Q: The target is zinc finger CCCH domain-containing protein 7A-like isoform X1, from Tetrapoda.

Target sequence: MSSVSEERRKRQQSIKEGLQFIQSPLSYPGTQEQYAVYLRALVRNLFNEGNDVYRECDWNSSISQYTEALNIADYAKSEEILIHKEIIEKLLINRIACYSIMVSF

Starting nanobody, numbered sequentially along the chain: EVQLVESGGGLVQPGGSLRLSCAASGVTFSDNTVGWFRQAPGKGREFVATHRRVGSSVRTNYADSVKGRFTISRDNAGNSVYLQMNSLRAEDTAVYYCLFMLFPDPDIVIGEYYWGQGTQVTVSS

Modelled complex:
Amino acid sequence: MSSVSEERRKRQQSIKEGLQFIQSPLSYPGTQEQYAVYLRALVRNLFNEGNDVYRECDWNSSISQYTEALNIADYAKSEEILIHKEIIEKLLINRIACYSIMVSF
Amino acid sequence: EVQLVESGGGLVQPGGSLRLSCAASGVTFSDNTVGWFRQAPGKGREFVATHRRVGSSVRTNYADSVKGRFTISRDNAGNSVYLQMNSLRAEDTAVYYCLFMLFPDPDIVIGEYYWGQGTQVTVSS
């Protein structure tokens, strides 16, 4: 198993755990700054997983990953945490690419 | 310039095997995906299998309908991709297309996509 495969598995597990936490009634136990780092990492992980899934031609699952990342960004805003504009733009561009390639079939 | 040439299609009985080949030229990027799609009469193109390479890392994916029966692979240089099709069934009858995708930007998935002309596979008694 390559180190790239192990890193991807860890990313997938982090996504699962992060989404489960956000959907739970639990309060984040750290500081606001630590929570900001946590949410930004979750958005980045969803973005990266979406890109890998796209490049494997599973475009519906890629849309789901990008959409979930955008939902987390909206949620972070309600917690007074801003996700960087650059990654929001890339999420939107890449989700459009999913719709575009699926129409060509 | 990327060019794709498919071969290996034909007529085969149910339970038989075929090996499809796709010869690619003009590959210049390390992050690429090669895949097989198929189109049966009256249907749209459907996903069959992908082989993605990022540096030395490889990942393959298969449609549920072909898992365990089909295997995608590449030659050592990565210029040819193959689809070994075993335990063929009538529902595998289709034109099989090779797809090559190049990803020059790590963060933007819009890339360059190339289709072969297709090779006919017919599974019939």
């Amino acid at each position: 198993m390559s180190s790239v495969s192990e890193e991807r598995r860890k990313r997938q597990q982090s996504i699962k755990e992060g989404l489960q936490f956000i959907q739970s009634p639990l309060s984040y136990p750290g500081t606001q700054e630590q929570y900001a780092v946590y949410l930004r990492a979750l958005v980045r992980n969803l973005f990266n997983e979406g890109n890998d899934v796209y490049r494997e031609c599973d475009w519906n699952s890629s849309i789901s990953q990008y959409t979930e990342a955008l939902n987390i960004a909206d949620y972070a805003k309600s917690e007074e945490i801003l996700i960087h504009k650059e990654i929001i733009e890339k999420l939107l561009i890449n989700r459009i690419a999913c719709y575009s390639i699926m129409v060509s079939f | 310039e990327v060019q794709l040439v498919e071969s290996g299609g034909g007529l085969v009985q149910p339970g038989g095997s075929l090996r499809l080949s796709c010869a690619a030229s003009g590959v210049t990027f390390s992050d690429n995906t090669v895949g097989w799609f198929r189109q049966a009469p009256g249907k749209g193109r459907e996903f069959v299998a992908t082989h993605r390479r990022v540096g030395s890392s490889v990942r393959t994916n298969y449609a549920d309908s072909v898992k365990g029966r089909f295997t995608i692979s590449r030659d050592n240089a990565g210029n040819s991709v193959y689809l070994q099709m075993n335990s063929l069934r009538a529902e595998d009858t289709a034109v099989y297309y090779c797809l090559f995708m190049l990803f020059p930007d790590p963060d933007i998935v819009i890339g360059e996509y190339y289709w072969g002309q297709g090779t006919q596979v017919t599974v019939s008694s």

A: All structures and binding outcomes here come from computation rather than measurement.

Q: What do D105N and V109A do in the nanobody's CDR3?

A: Predicted binding is reduced. Position 105 loses its backbone hydrogen bond to target R55. Alanine at 109 still meets target Y54 and N94 but no longer reaches target N51, and two interactions with target E56 also disappear. Either mutation could be responsible.

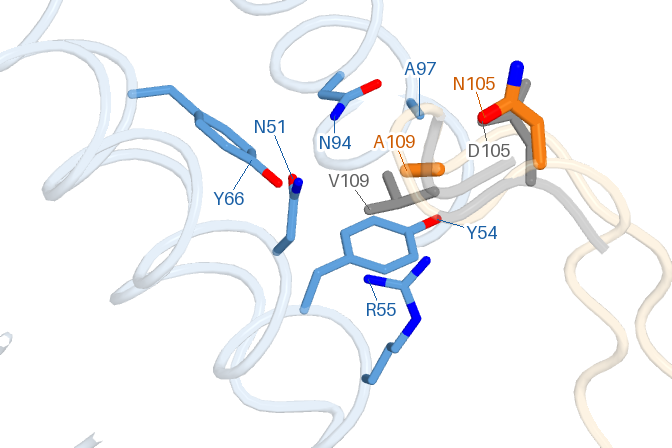
D105N and V109A near target N51, Y54, R55 and N94, with old side chains gray, new ones orange and target residues blue. Here and below, any dashes link polar atoms that lie close in one sampled model; the discussion ignores those that don't recur across predictions.

Q: What about T50R in CDR2 with D107E in CDR3?

A: Predicted binding is essentially unchanged. Arginine trades threonine's contact with target C57 for a salt bridge to target E56. Glutamate keeps the bridge to target K90 and adds one to target R44, but approaches the like-charged target E86. Binder R52 also loses its bridge to target D52, so gains and losses may cancel.

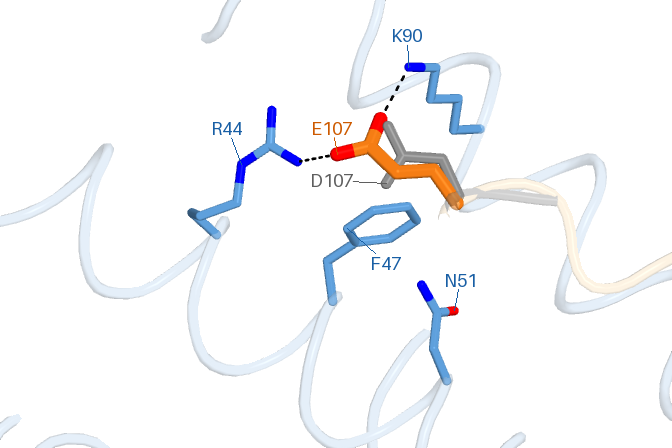
D107E with target R44, F47, N51 and K90.

Q: And two methionines in CDR3, D105M and Y113M?

A: This candidate is predicted to bind worse. Position 105 again loses its backbone bond to target R55. Methionine at 113 stays against target I101 but cannot replace tyrosine's hydrogen bond to target Y54.

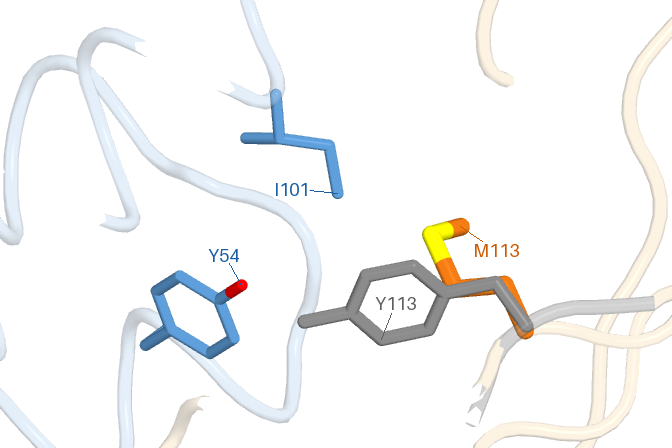
Y113M with target Y54 and I101.

Q: How do F103P and V109I fare in the same loop?

A: Predicted binding is sharply reduced, and the complex cannot be modelled reliably. In the parent sequence, F103 lies against target Y54 and R55, and V109 sits among target N51, Y54 and N94. Proline might distort the loop, or isoleucine might crowd its site, but there are no dependable contacts to check.

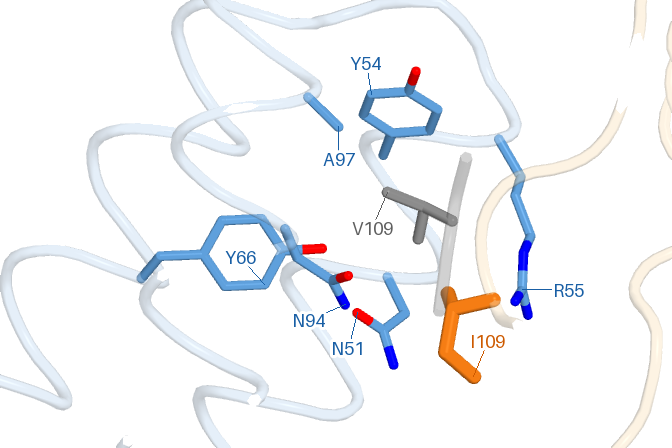
V109I, overlaid on the earlier design's pose, with target N51, Y54 and N94.

Q: What happens with Y113Q alone?

A: Predicted binding is improved, and this becomes the parent sequence. Glutamine keeps the contact with target I101, though the hydrogen bond to target Y54 goes. Binder M101 now rests on target Y54, and binder D107 gains a backbone bond to target N51. Removing the bulky ring may let CDR3 settle better.

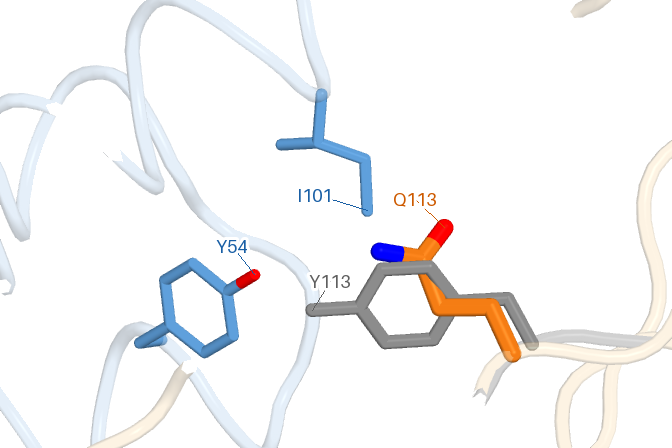
Y113Q with target Y54 and I101.

Q: What if CDR3 takes F103W and I108V?

A: The pair is predicted to weaken binding greatly. Tryptophan keeps phenylalanine's contact with target R55 but not with target Y54. Position 108 leaves target K90 and I93 and forms a backbone bond to target R55, while binder D107 loses its bond to target N51. The lost packing may contribute.

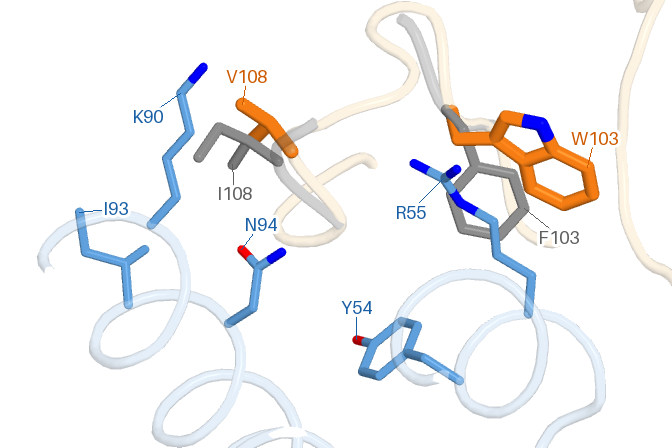
F103W and I108V with target Y54, R55, K90 and I93.

Q: And F103W with S57N in CDR2?

A: Predicted binding is reduced. Tryptophan again gives up target Y54, and the bond from binder D107 to target N51 again breaks. Asparagine loses serine's contact with target V4 and finds no lasting partner.

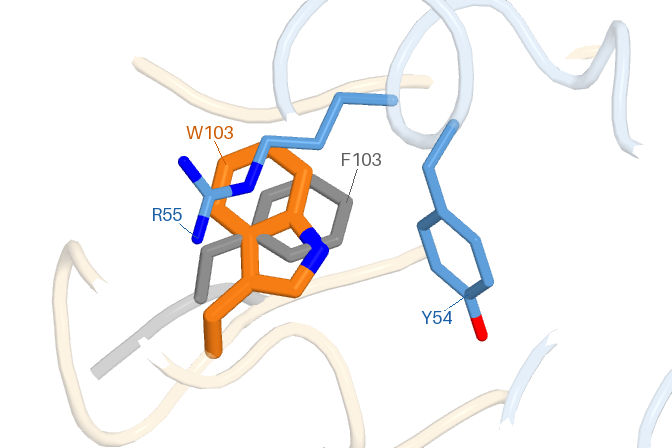
F103W with target Y54 and R55.

Q: How about F103W with I110G, both in CDR3?

A: This combination is predicted to bind better and becomes the parent sequence. Tryptophan lies against target R55, while glycine gives up most of isoleucine's contact with target A97. Binder R52 gains a hydrogen bond to the backbone of target D52, although CDR3 loses some backbone bonds. Since tryptophan fared poorly in both pairings that kept I110, glycine's flexibility may help the loop accommodate it.

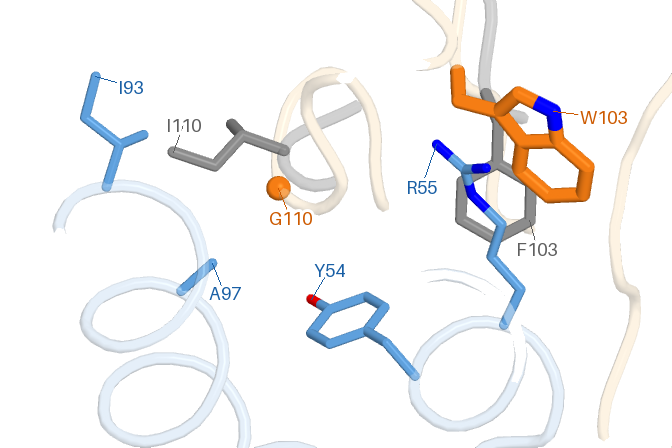
F103W and I110G with target Y54, R55 and A97.

Q: What do P106D and Q113K do to that loop?

A: They are predicted to weaken binding. Aspartate keeps the backbone bond to target R55 but lacks proline's rigidity. In this parent, Q113 lies against target Y54 and hydrogen-bonds to it, whereas lysine touches only target I101. Either difference could matter.

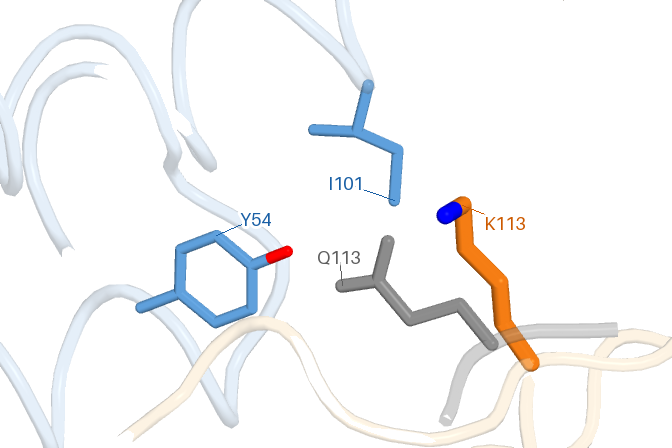
Q113K with target Y54 and I101.

Q: What about R59S in CDR2 with I108V?

A: Predicted binding is improved, so both enter the parent sequence. Serine makes no lasting contact, sacrificing a salt bridge to target E56 but removing a positive charge near target R8, which may ease repulsion. Isoleucine at 108 only grazed the target, and with valine the backbone bonds to target R55. I108V was also part of an earlier large drop, so its value may depend on its neighbours.

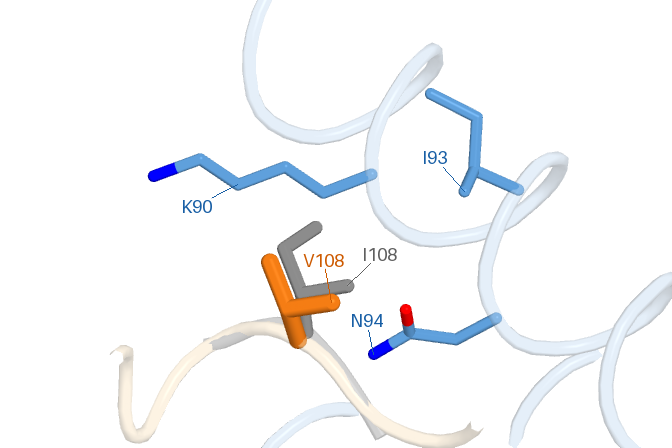
I108V with target K90, I93 and N94.

Q: And W103F together with P106T?

A: That candidate is predicted to bind worse. Phenylalanine regains target Y54, and threonine preserves the backbone bond to target R55. However, binder R52 loses its salt bridge to target E56 and its hydrogen bond to the backbone of target D52, suggesting that CDR3 influences how CDR2 sits.

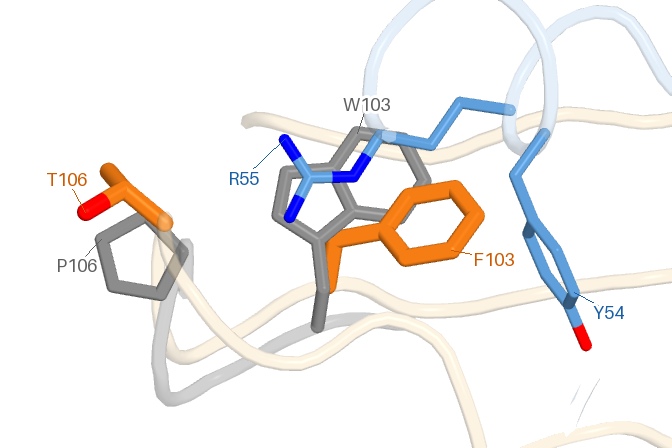
W103F and P106T with target Y54 and R55.

Q: What comes of R52Y in CDR2 and M101A in CDR3?

A: Predicted binding is greatly reduced. Arginine bridged the acidic target residues D52 and E56. Tyrosine still touches both but has no charge to pair with them. Alanine also loses methionine's packing against target Y54 and W59, so polar and hydrophobic contacts suffer together.

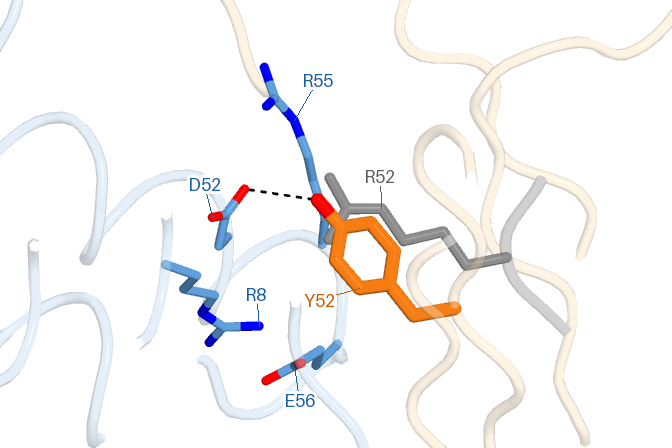
R52Y with target R8, D52, R55 and E56.

Q: Suppose R52Y is paired with W103F instead?

A: It is again predicted to bind far worse. Tyrosine merely rests against target E56, with both salt bridges gone. Phenylalanine adds contact with target Y54, but binder V108 and V109 lose their backbone bonds to target R55 and N94, respectively.

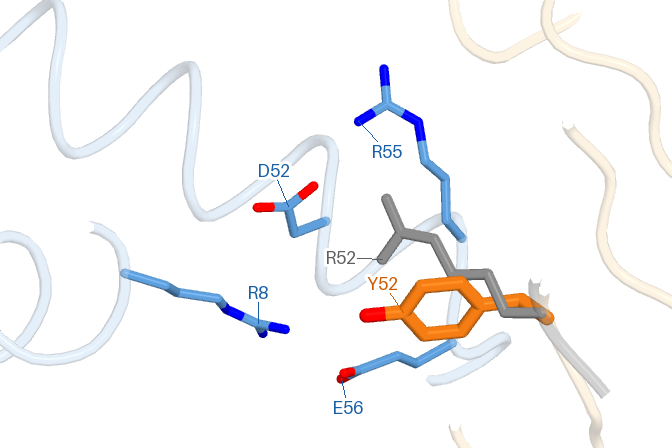
R52Y with target D52, R55 and E56.

Q: How do R52T and V108I compare with the parent sequence?

A: Predicted binding falls steeply. Threonine hydrogen-bonds to the backbone of target R55 but forms no salt bridges. Position 108 exchanges its bond to target R55 for contact with target I93. Each replacement of binder R52 accompanies a large drop, which points to its charge and reach, though none is made alone.

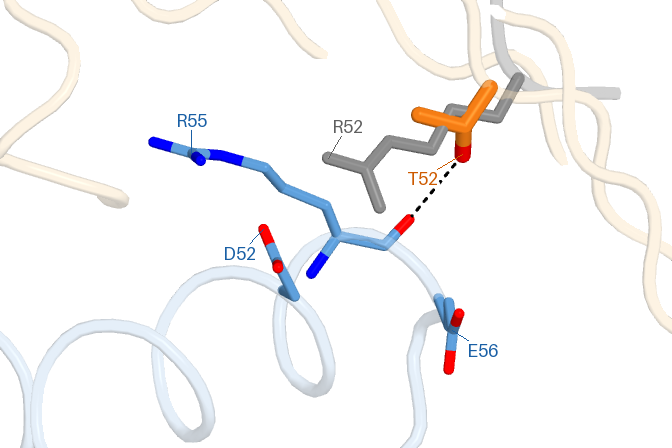
R52T with target D52, R55 and E56.

Q: What about W103F and V108I together?

A: Restoring these starting residues is predicted to weaken binding. Phenylalanine touches target Y54 again, but position 108 loses its backbone bond to target R55. As with W103F and P106T, binder R52 loses its links to target E56 and the backbone of target D52, so tryptophan may help position it.

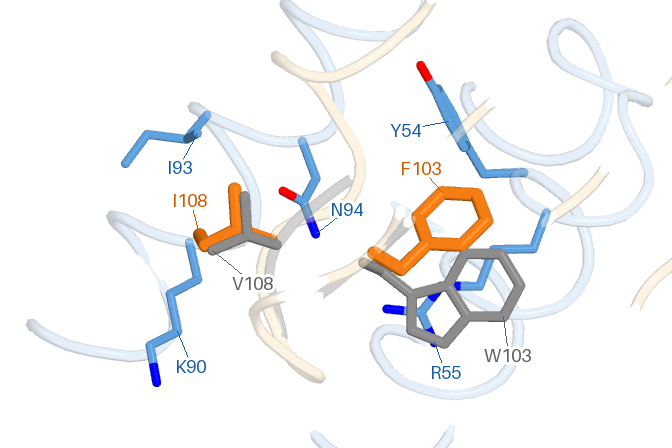
W103F and V108I with target Y54, R55 and I93.

Q: What does L99F do at the base of CDR3?

A: Predicted binding stays about the same, and leucine is retained. The ring keeps leucine's contact with target W59 and adds target C57 and I101. Binder M101 meanwhile loses target W59, so the packing seems to be redistributed without a net gain.

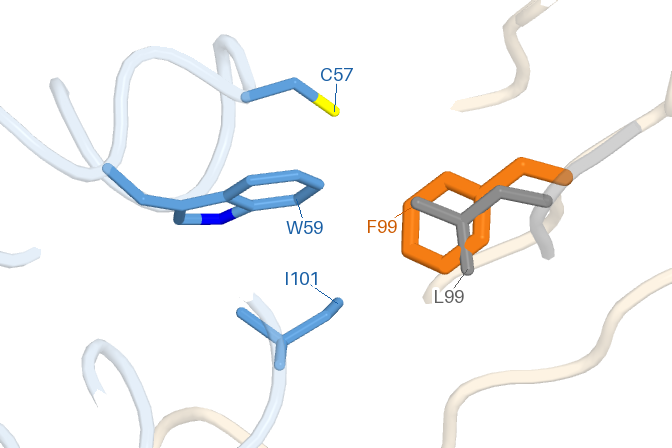
L99F with target C57, W59 and I101.

Q: And G110E on its own?

A: Predicted binding is reduced. Glutamate presses against target A97, which glycine hardly reached, but that nonpolar residue offers its charge no partner. Binder R52 loses its bridge to target E56, and binder M101 leaves target W59. A side chain here may shift the loop unfavorably.

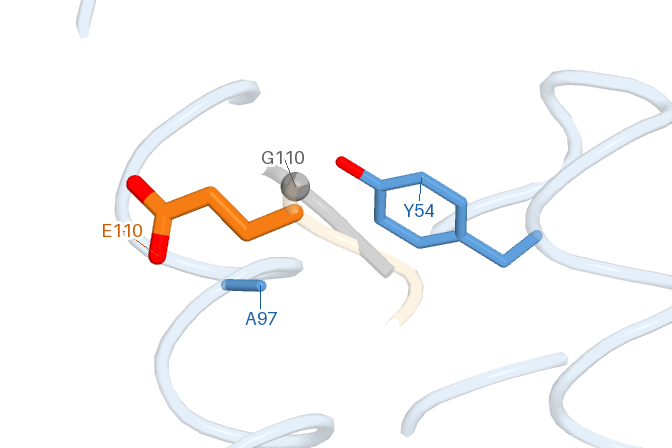
G110E with target Y54 and A97.

Q: What about S57R in CDR2 with L99G?

A: This candidate is predicted to bind much worse. Serine only brushed target V4, and arginine rests on target S5. Glycine removes the packing against target W59, while binder M101 loses target Y54 and binder R52 loses its bridge to target E56. A gap in the hydrophobic contact is a plausible cause, though arginine may contribute.

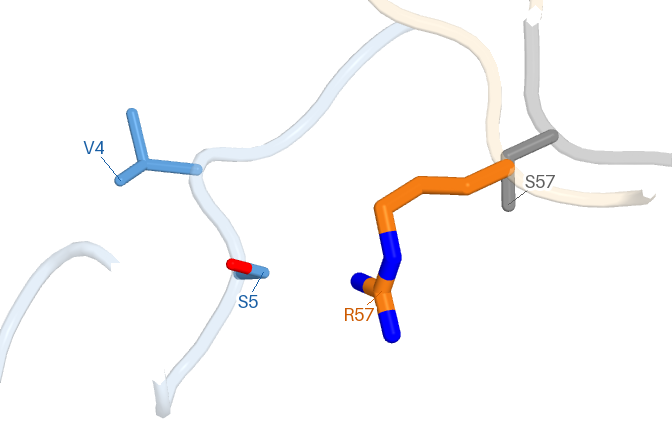
S57R with target V4 and S5.

Q: Which design is best overall?

A: The one carrying R59S, F103W, I108V, I110G and Y113Q. It is predicted to bind far better than the start, with a confidently modelled interface.

Final sequence: EVQLVESGGGLVQPGGSLRLSCAASGVTFSDNTVGWFRQAPGKGREFVATHRRVGSSVSTNYADSVKGRFTISRDNAGNSVYLQMNSLRAEDTAVYYCLFMLWPDPDVVGGEQYWGQGTQVTVSS

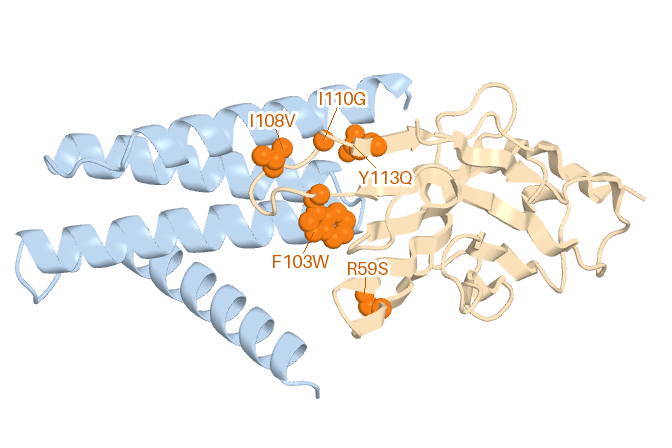
The final complex, with the target pale blue, the binder pale orange and side chains that differ from the start as orange spheres.

Q: What does this target want from a binder?

A: The predictions favor arginine at binder position 52, bridging target D52 and E56, and an acidic residue at 107, pairing with target K90. Target R55 is a hub, with binder W103 against it, binder T33 bonding to its backbone, and the backbone of binder P106 and V108 bonding to it as well.

They also favor hydrophobic cover for target Y54, C57, W59, I101 and F105, supplied by binder L99 and M101 and framework F37 and W115. Binder V109 fits among target N51, Y54 and N94. Glycine suits 110 and glutamine suits 113, while serine at 59 does well alongside V108.

They disfavor neutral replacements at 52, glutamate at 110, and the combinations that shrink 99 or 101 or replace D105 or P106. Most of this evidence comes from paired mutations, so residues are best judged in context: W103 is favored only in the designs that also carry G110.